Student: The target is a GNAT acetyltransferase domain-containing protein from Bacillaceae: MKTTTEVNFTKVTEQQQGAAKDIILEGFKEYFGFIDHTMNPDLNNIYRHYNMNGNAFYVGEIEDWIICTGAITKESESTARIERMSVKKEYRRQGIAQKMLFHLEKQAGKMGYSKIVMETNKEWPSAINLYNTNGYTPFKRDSQRIHMLKEL

The starting binder is a nanobody: EVQLVESGGGLVQPGGSLRLSCAASGFSIYDNPLIGWVRRAPGKGEELVAYIFPKVGWTDYADSVKGRFTISADISKNTAYLQMNSLRVEDTAVYYCAKDGNDLDPEPEHWGQGTLVTVSS

Structure prediction before any mutation:
């Protein structure tokens, strides 16, 4: 069987930010059953927010279609945070989330970070499992979130 | 082939205890991702009750069961357990063992058949 999963990872353009937002919000609605538009202000201007120093927002494209997202934000001089990971529903279960994560790790290293942290809702097991199977380990938990880290 | 087989459900009075088992085959619960318990009560949606990362020993629970339920794994038997203590009528549900993927899909990769737990006096 031929694969159609060759994905090009590039920094988000201003023109792409609407599509990137939609993928992320559809994932939230699918998992939680709702979207709270007041809770994610960075999604109102992805391009501006992630062009700040130490940040980056990547999209994955098949041909001209955006099918996944992932972002890096600066947590400290040596620590990056990964966030805004999403994969369009019809492209899931093809290793695309792992490929984006690997891309972000490579880019974070190039940006000078030596450690990555992330957090996710404790009720989202497939997100937790993505990180756990890729070398992240839990280090902190609060009432709604699990926090994981990986040394680069 | 991945299979998950639940057992241990039944009828119990409020305040009682039950222990559910999830026997896994087709993968090692130590080397593989999250094993969790999901329940579906009559007229309600699905609730993630508890999960475990056996390799790192990390566990978590829904707020509704915290302090009463304990999830564990026996690697030698490739089996996860849910110890349910201080049971309440609202714990009545079909309990499913589930194995999640690692691809941000909210649906589990594999489900067991379910085991019914009924809590009534």

All structures and binding outcomes here are computed, not measured.

The first design has leucine in place of Phe53 in CDR2, numbering sequentially along each chain. The phenylalanine rests against target Ile128. Does this variant show enhanced affinity over the start?

Tutor: Yes, predicted affinity is enhanced. Leucine keeps that contact and adds target Pro138. Binder Leu34 also reaches Ile128, although binder Asp63 loses its salt bridge to target Lys122. A flexible aliphatic side chain probably fits this hydrophobic patch better than a flat ring. This design becomes the reference, the best so far, on which further edits are made and judged.

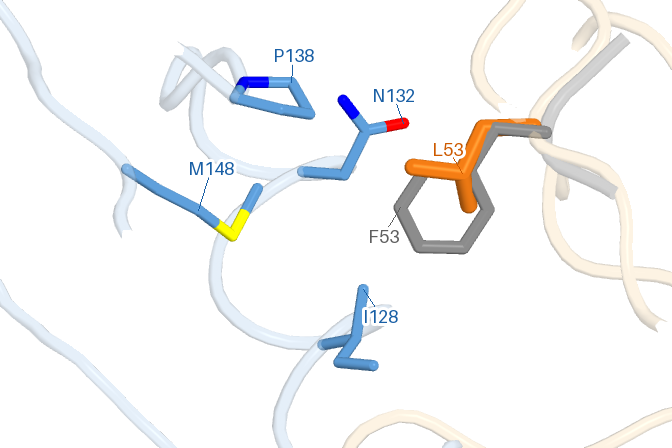
Leucine in place of Phe53, with the old side chain gray, the new one orange, and target Ile128, Asn132, Pro138 and Met148 blue. Here and below, any dashes link polar atoms that lie close in one sampled model; only those that persist from model to model count as bonds in the text.

Student: In CDR3, Leu104 nestles among target Met85, Ser86, Ala97, Ala127 and Leu130. True or false: valine in place of Leu104 strengthens binding.

Tutor: False; predicted binding gets far weaker. No reliable bound arrangement emerges, so there are no new contacts to interpret. Valine is also hydrophobic, but may be too short to fill this pocket.

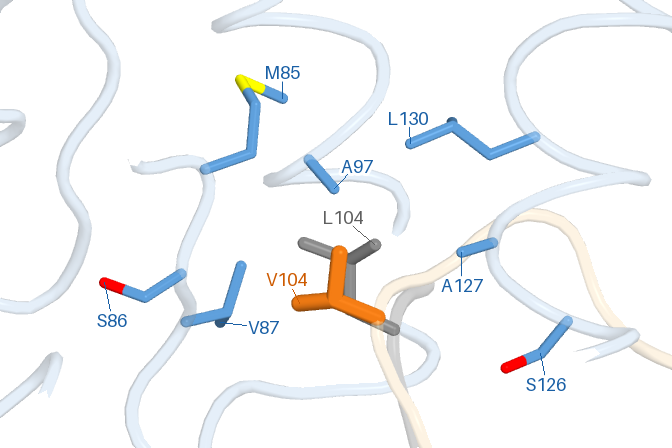
Valine in place of Leu104, with target Met85, Ala97, Ala127 and Leu130.

Student: Lys55 in CDR2 makes no lasting contact with the target. With arginine in place of Lys55, would the complex be more or less stable?

Tutor: About equally stable, by prediction. Arginine finds no consistent partner either, and binder Pro33 loses contact with target Asn132. Exchanging positive side chains outside the contact surface plausibly matters little. The reference keeps lysine.

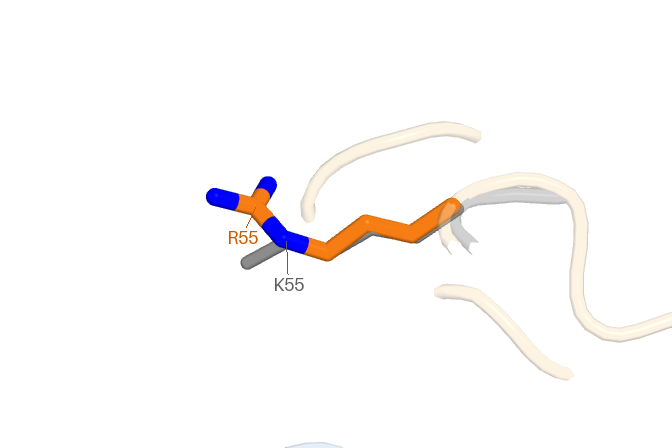
Arginine in place of Lys55, with no target residue near enough to show.

Student: Gly101 in CDR3 hydrogen-bonds through its backbone to target Asn129. Characterise the effect of leucine in place of Gly101.

Tutor: Strongly unfavourable: predicted binding suffers greatly. The binder cannot be placed on the target with confidence, so any explanation is tentative. A bulky side chain may crowd the target helix or distort the binder's loop.

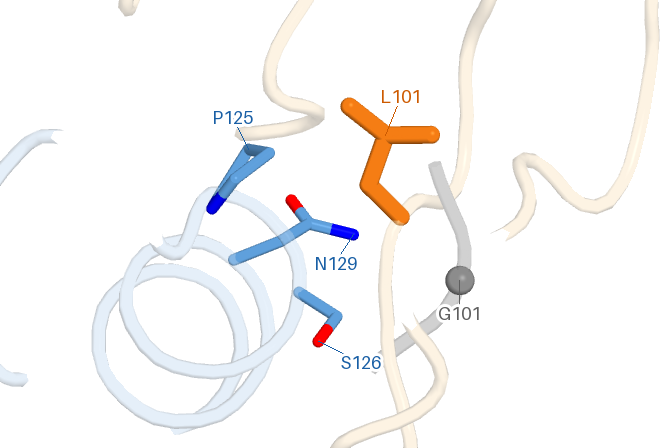
Leucine in place of Gly101, with target Pro125, Ser126 and Asn129.

Student: Pro33 in CDR1 lies against target Asn132 and Thr133. Would glycine in place of Pro33 hurt how the binder sticks?

Tutor: No, it is actually predicted to help. Glycine only grazes target Asn129, Asn132 and Thr133, while binder Glu109 gains contact with target Arg93. The local contacts don't explain the gain, though removing the rigid ring may let neighbouring residues settle better. Gly33 joins Leu53 in the reference.

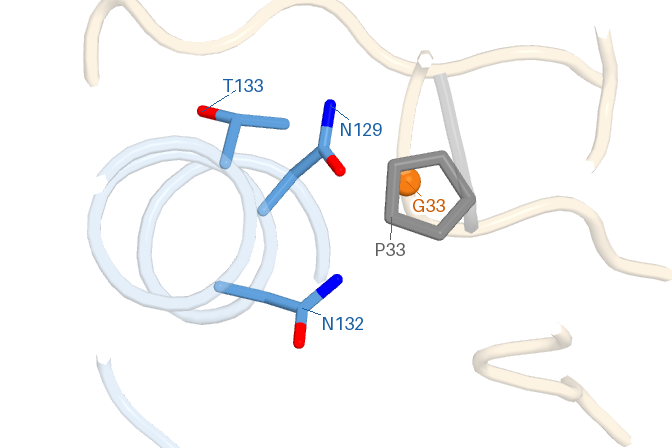
Glycine in place of Pro33, with target Asn129, Asn132 and Thr133.

Student: Asn102 in CDR3 touches target Leu130. Does aspartate in place of Asn102 improve complementarity at the interface?

Tutor: No, modelled binding is essentially unchanged. Aspartate touches the same leucine, while binder Glu109 loses contact with target Arg93. The two side chains have similar shapes, which may count for more here than charge. Asparagine stays.

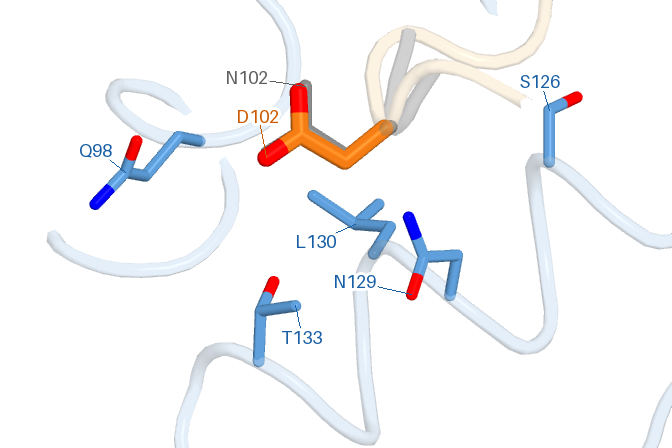
Aspartate in place of Asn102, with target Asn129, Leu130 and Thr133.

Student: Asp100 in CDR3 sits against target Pro125 and Ser126, and its backbone hydrogen-bonds to target Asn129. Does the variant with proline in place of Asp100 show enhanced affinity over the reference?

Tutor: Yes, computed affinity is enhanced. Proline preserves those interactions and also presses against Asn129, which gains a hydrogen bond from binder Lys99. Binder Glu109 loses contact with target Arg93. The benefit may come from removing a charge that is costly to bury against this uncharged stretch of helix. Pro100 is carried into the reference.

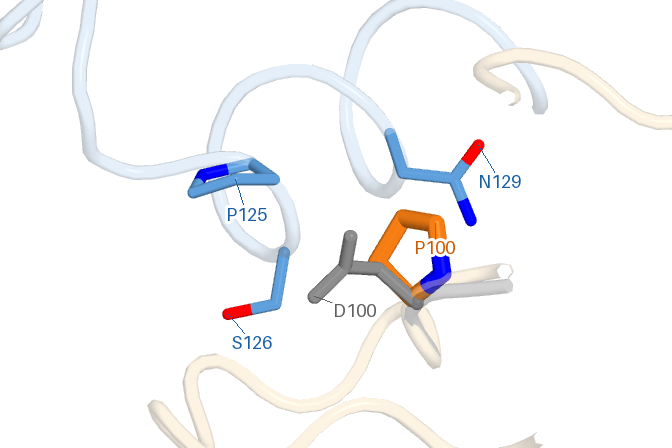
Proline in place of Asp100, with target Pro125, Ser126 and Asn129.

Student: Binder Asn102 now touches target Asn129 and Leu130. True or false: aspartate in place of Asn102 strengthens binding in this reference.

Tutor: False; predicted binding is essentially unchanged. Aspartate instead contacts target Arg93 and hydrogen-bonds to the backbone of target Gly95, as binder Asp103 now does too. Meanwhile binder Lys99, Pro100 and Gly101 lose their hydrogen bonds to target Asn129. The gains and losses seem to cancel, and the edit is not kept.

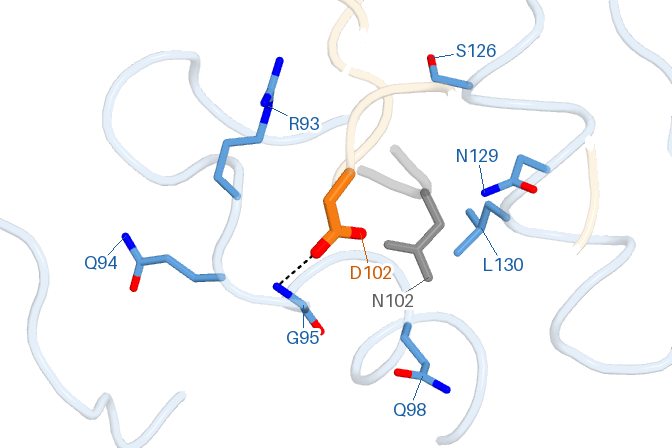
Aspartate in place of Asn102, with target Arg93, Gly95, Asn129 and Leu130.

Student: Pro106 in CDR3 leans on target Glu30 and Tyr31. With glycine in place of Pro106, would the complex be more or less stable?

Tutor: Less stable, according to the prediction. Glycine gives up those contacts and merely brushes target Ser126. Proline probably supplies both a nonpolar surface for the tyrosine and stiffness for the loop.

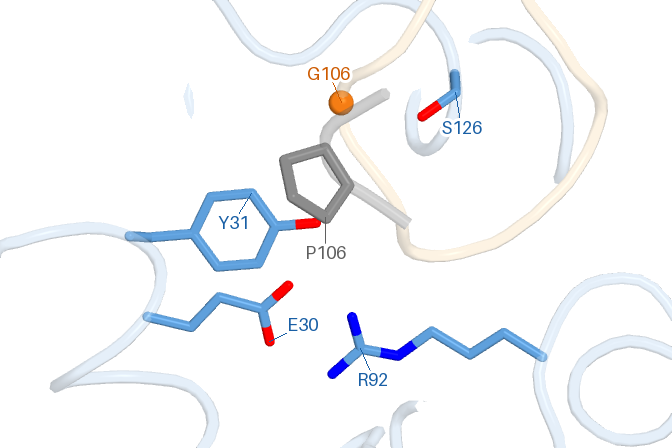
Glycine in place of Pro106, with target Glu30, Tyr31 and Ser126.

Student: Asp103 in CDR3 lies against target Arg92 and Arg93, forming a salt bridge with Arg93 and a hydrogen bond to its backbone. Characterise the effect of glutamine in place of Asp103.

Tutor: Very unfavourable: modelled binding suffers badly. Glutamine still touches Arg93 and finds hydrogen bonds to target Gly95 and Ser126, but the salt bridge is gone. Neutral hydrogen bonds apparently cannot replace a short, negative side chain beside these arginines.

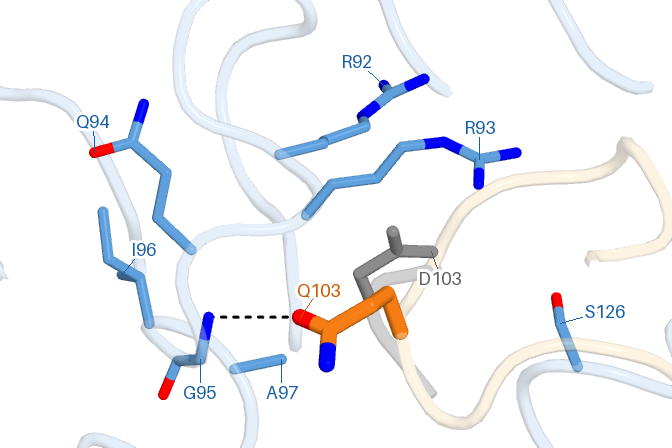
Glutamine in place of Asp103, with target Arg92, Arg93, Gly95 and Ser126.

Student: Glu107 in CDR3 hydrogen-bonds through its backbone to target Arg93. Would tyrosine in place of Glu107 hurt how the binder sticks?

Tutor: Yes, it's predicted to hurt. The backbone bond survives, though binder Lys99 loses its hydrogen bond to target Asn129. The local contacts offer no explanation; perhaps glutamate contributes longer-range attraction to the target's arginines.

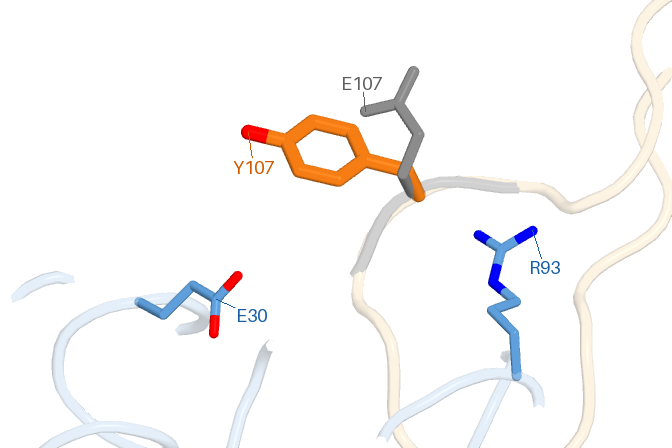
Tyrosine in place of Glu107, with target Glu30 and Arg93.

Student: Binder Leu104 still sits among target Met85, Ser86, Ala97, Ala127 and Leu130. With Gly33 and Pro100 now in the binder, does valine in place of Leu104 improve complementarity?

Tutor: No, predicted binding worsens sharply. Valine touches target Ser86 and Val87, and its backbone hydrogen-bonds to target Tyr31, but it misses the rest of the pocket. That supports the idea that leucine's reach matters.

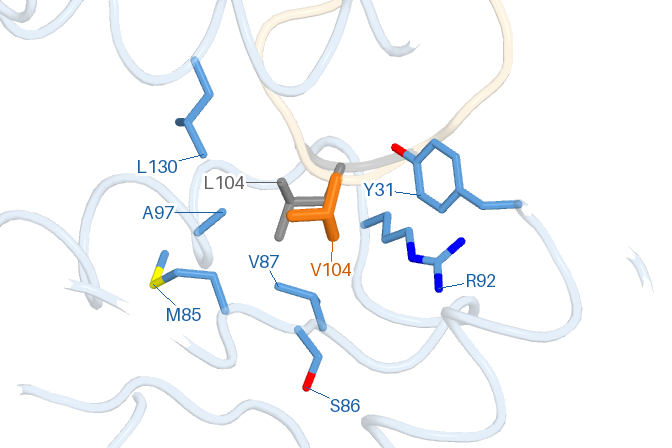
Valine in place of Leu104, with target Tyr31, Met85, Ser86, Val87 and Leu130.

Student: Binder Pro100 contacts target Pro125, Ser126 and Asn129, with a backbone hydrogen bond to the last. Does the variant with histidine in place of Pro100 show enhanced affinity?

Tutor: No, predicted affinity is comparable. Histidine retains the Pro125 contact and the backbone bond. Target Asn129 trades a hydrogen bond with binder Lys99 for one with binder Asn32, and binder Asp60 gains a salt bridge to target Lys122. This suggests that losing aspartate matters more than gaining proline's ring. Proline stays.

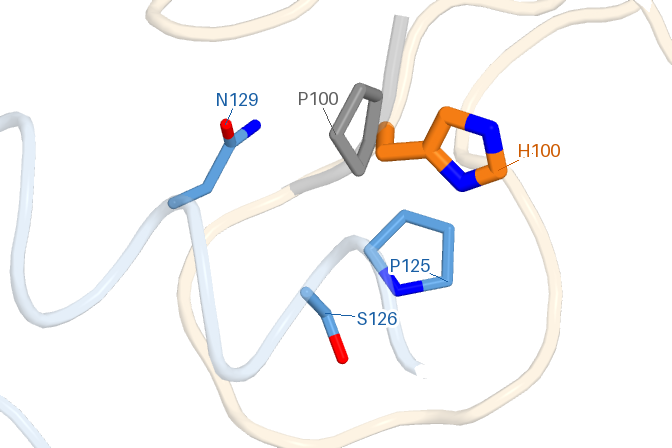
Histidine in place of Pro100, with target Pro125, Ser126 and Asn129.

Student: Trp58 in CDR2 covers target Pro138, Lys140, Arg141 and Ile146. True or false: glutamine in place of Trp58 strengthens binding.

Tutor: False; binding is expected to weaken. Of those partners, glutamine keeps only Arg141, and binder Leu53 also loses target Pro138. A smaller, polar side chain probably cannot cover these strands as the broad indole ring does.

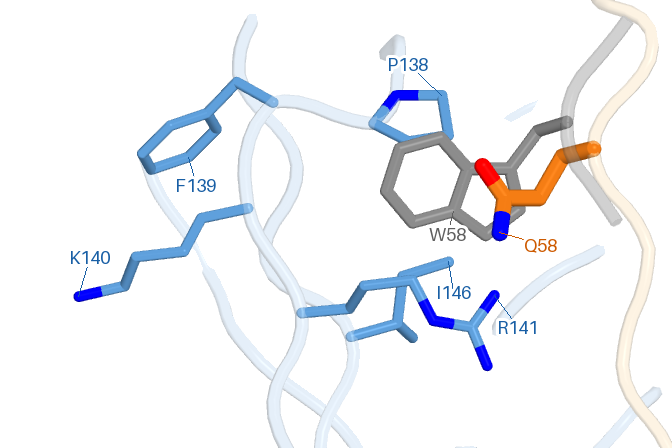
Glutamine in place of Trp58, with target Pro138, Lys140, Arg141 and Ile146.

Student: Binder Leu53 now fits against target Ile128, Asn132 and Pro138. With histidine in place of Leu53, would the complex be more or less stable?

Tutor: Far less stable, as modelled. Histidine hydrogen-bonds to Asn132 but gives up the nonpolar contacts. Binder Trp58 shifts off target Arg141 and Ile146, and binder Thr59 loses its backbone bond to Arg141. A polar ring on this hydrophobic patch seems to unsettle the neighbouring part of CDR2.

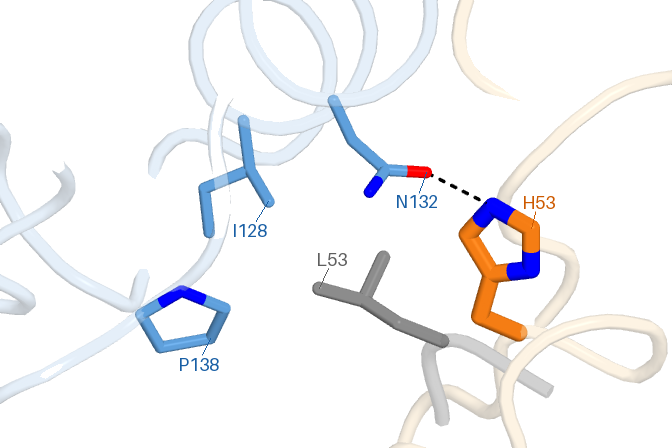
Histidine in place of Leu53, with target Ile128, Asn132 and Pro138.

Student: Binder Gly101 still makes its backbone hydrogen bond to target Asn129. Characterise the effect of serine in place of Gly101.

Tutor: Neutral: predicted binding is about the same. Serine keeps the bond. Binder Pro108 gains a backbone hydrogen bond to target Arg93, while binder Asp105 loses its salt bridge to target Arg92. There seems to be room for a small side chain, though not for leucine. Glycine stays.

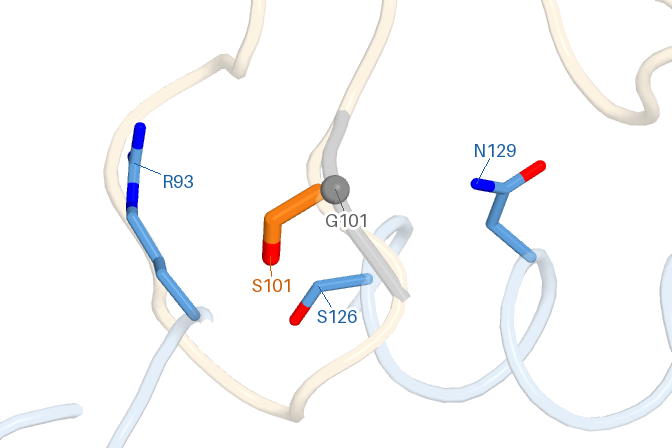
Serine in place of Gly101, with target Arg93, Ser126 and Asn129.

Student: Which design comes out best overall?

Tutor: The one with glycine in place of Pro33, leucine in place of Phe53 and proline in place of Asp100. Its predicted binding is far better than the start's, and its interface is modelled with confidence: EVQLVESGGGLVQPGGSLRLSCAASGFSIYDNGLIGWVRRAPGKGEELVAYILPKVGWTDYADSVKGRFTISADISKNTAYLQMNSLRVEDTAVYYCAKPGNDLDPEPEHWGQGTLVTVSS

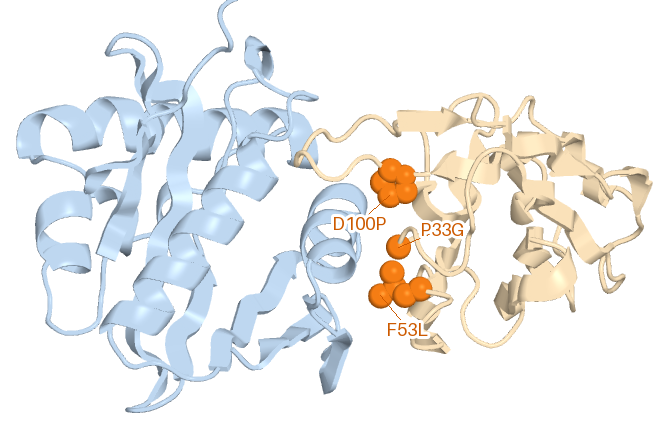
The whole final complex, with the target pale blue, the binder pale orange and side chains that differ from the start as orange spheres.

Student: What does this target want from a binder?

Tutor: The predictions favour well-fitted hydrophobic side chains: binder Leu104 in the pocket between target Met85 and Leu130, binder Leu53 on target Ile128 and Pro138, and binder Trp58 across the target's strands. In CDR3 they also favour negative Asp103 beside target Arg93, glutamate over tyrosine at 107, and Pro106 against target Tyr31.

Along the target helix bearing Asn129, they prefer glycine to proline at binder position 33, a nonacidic residue such as proline or histidine at 100, and a small one at 101. Binder positions 55 and 102 tolerate the conservative swaps tried. The edits to avoid most, given their large predicted losses, are shortening Leu104, replacing Asp103 with neutral glutamine, adding bulk at 101 and putting a polar ring at 53.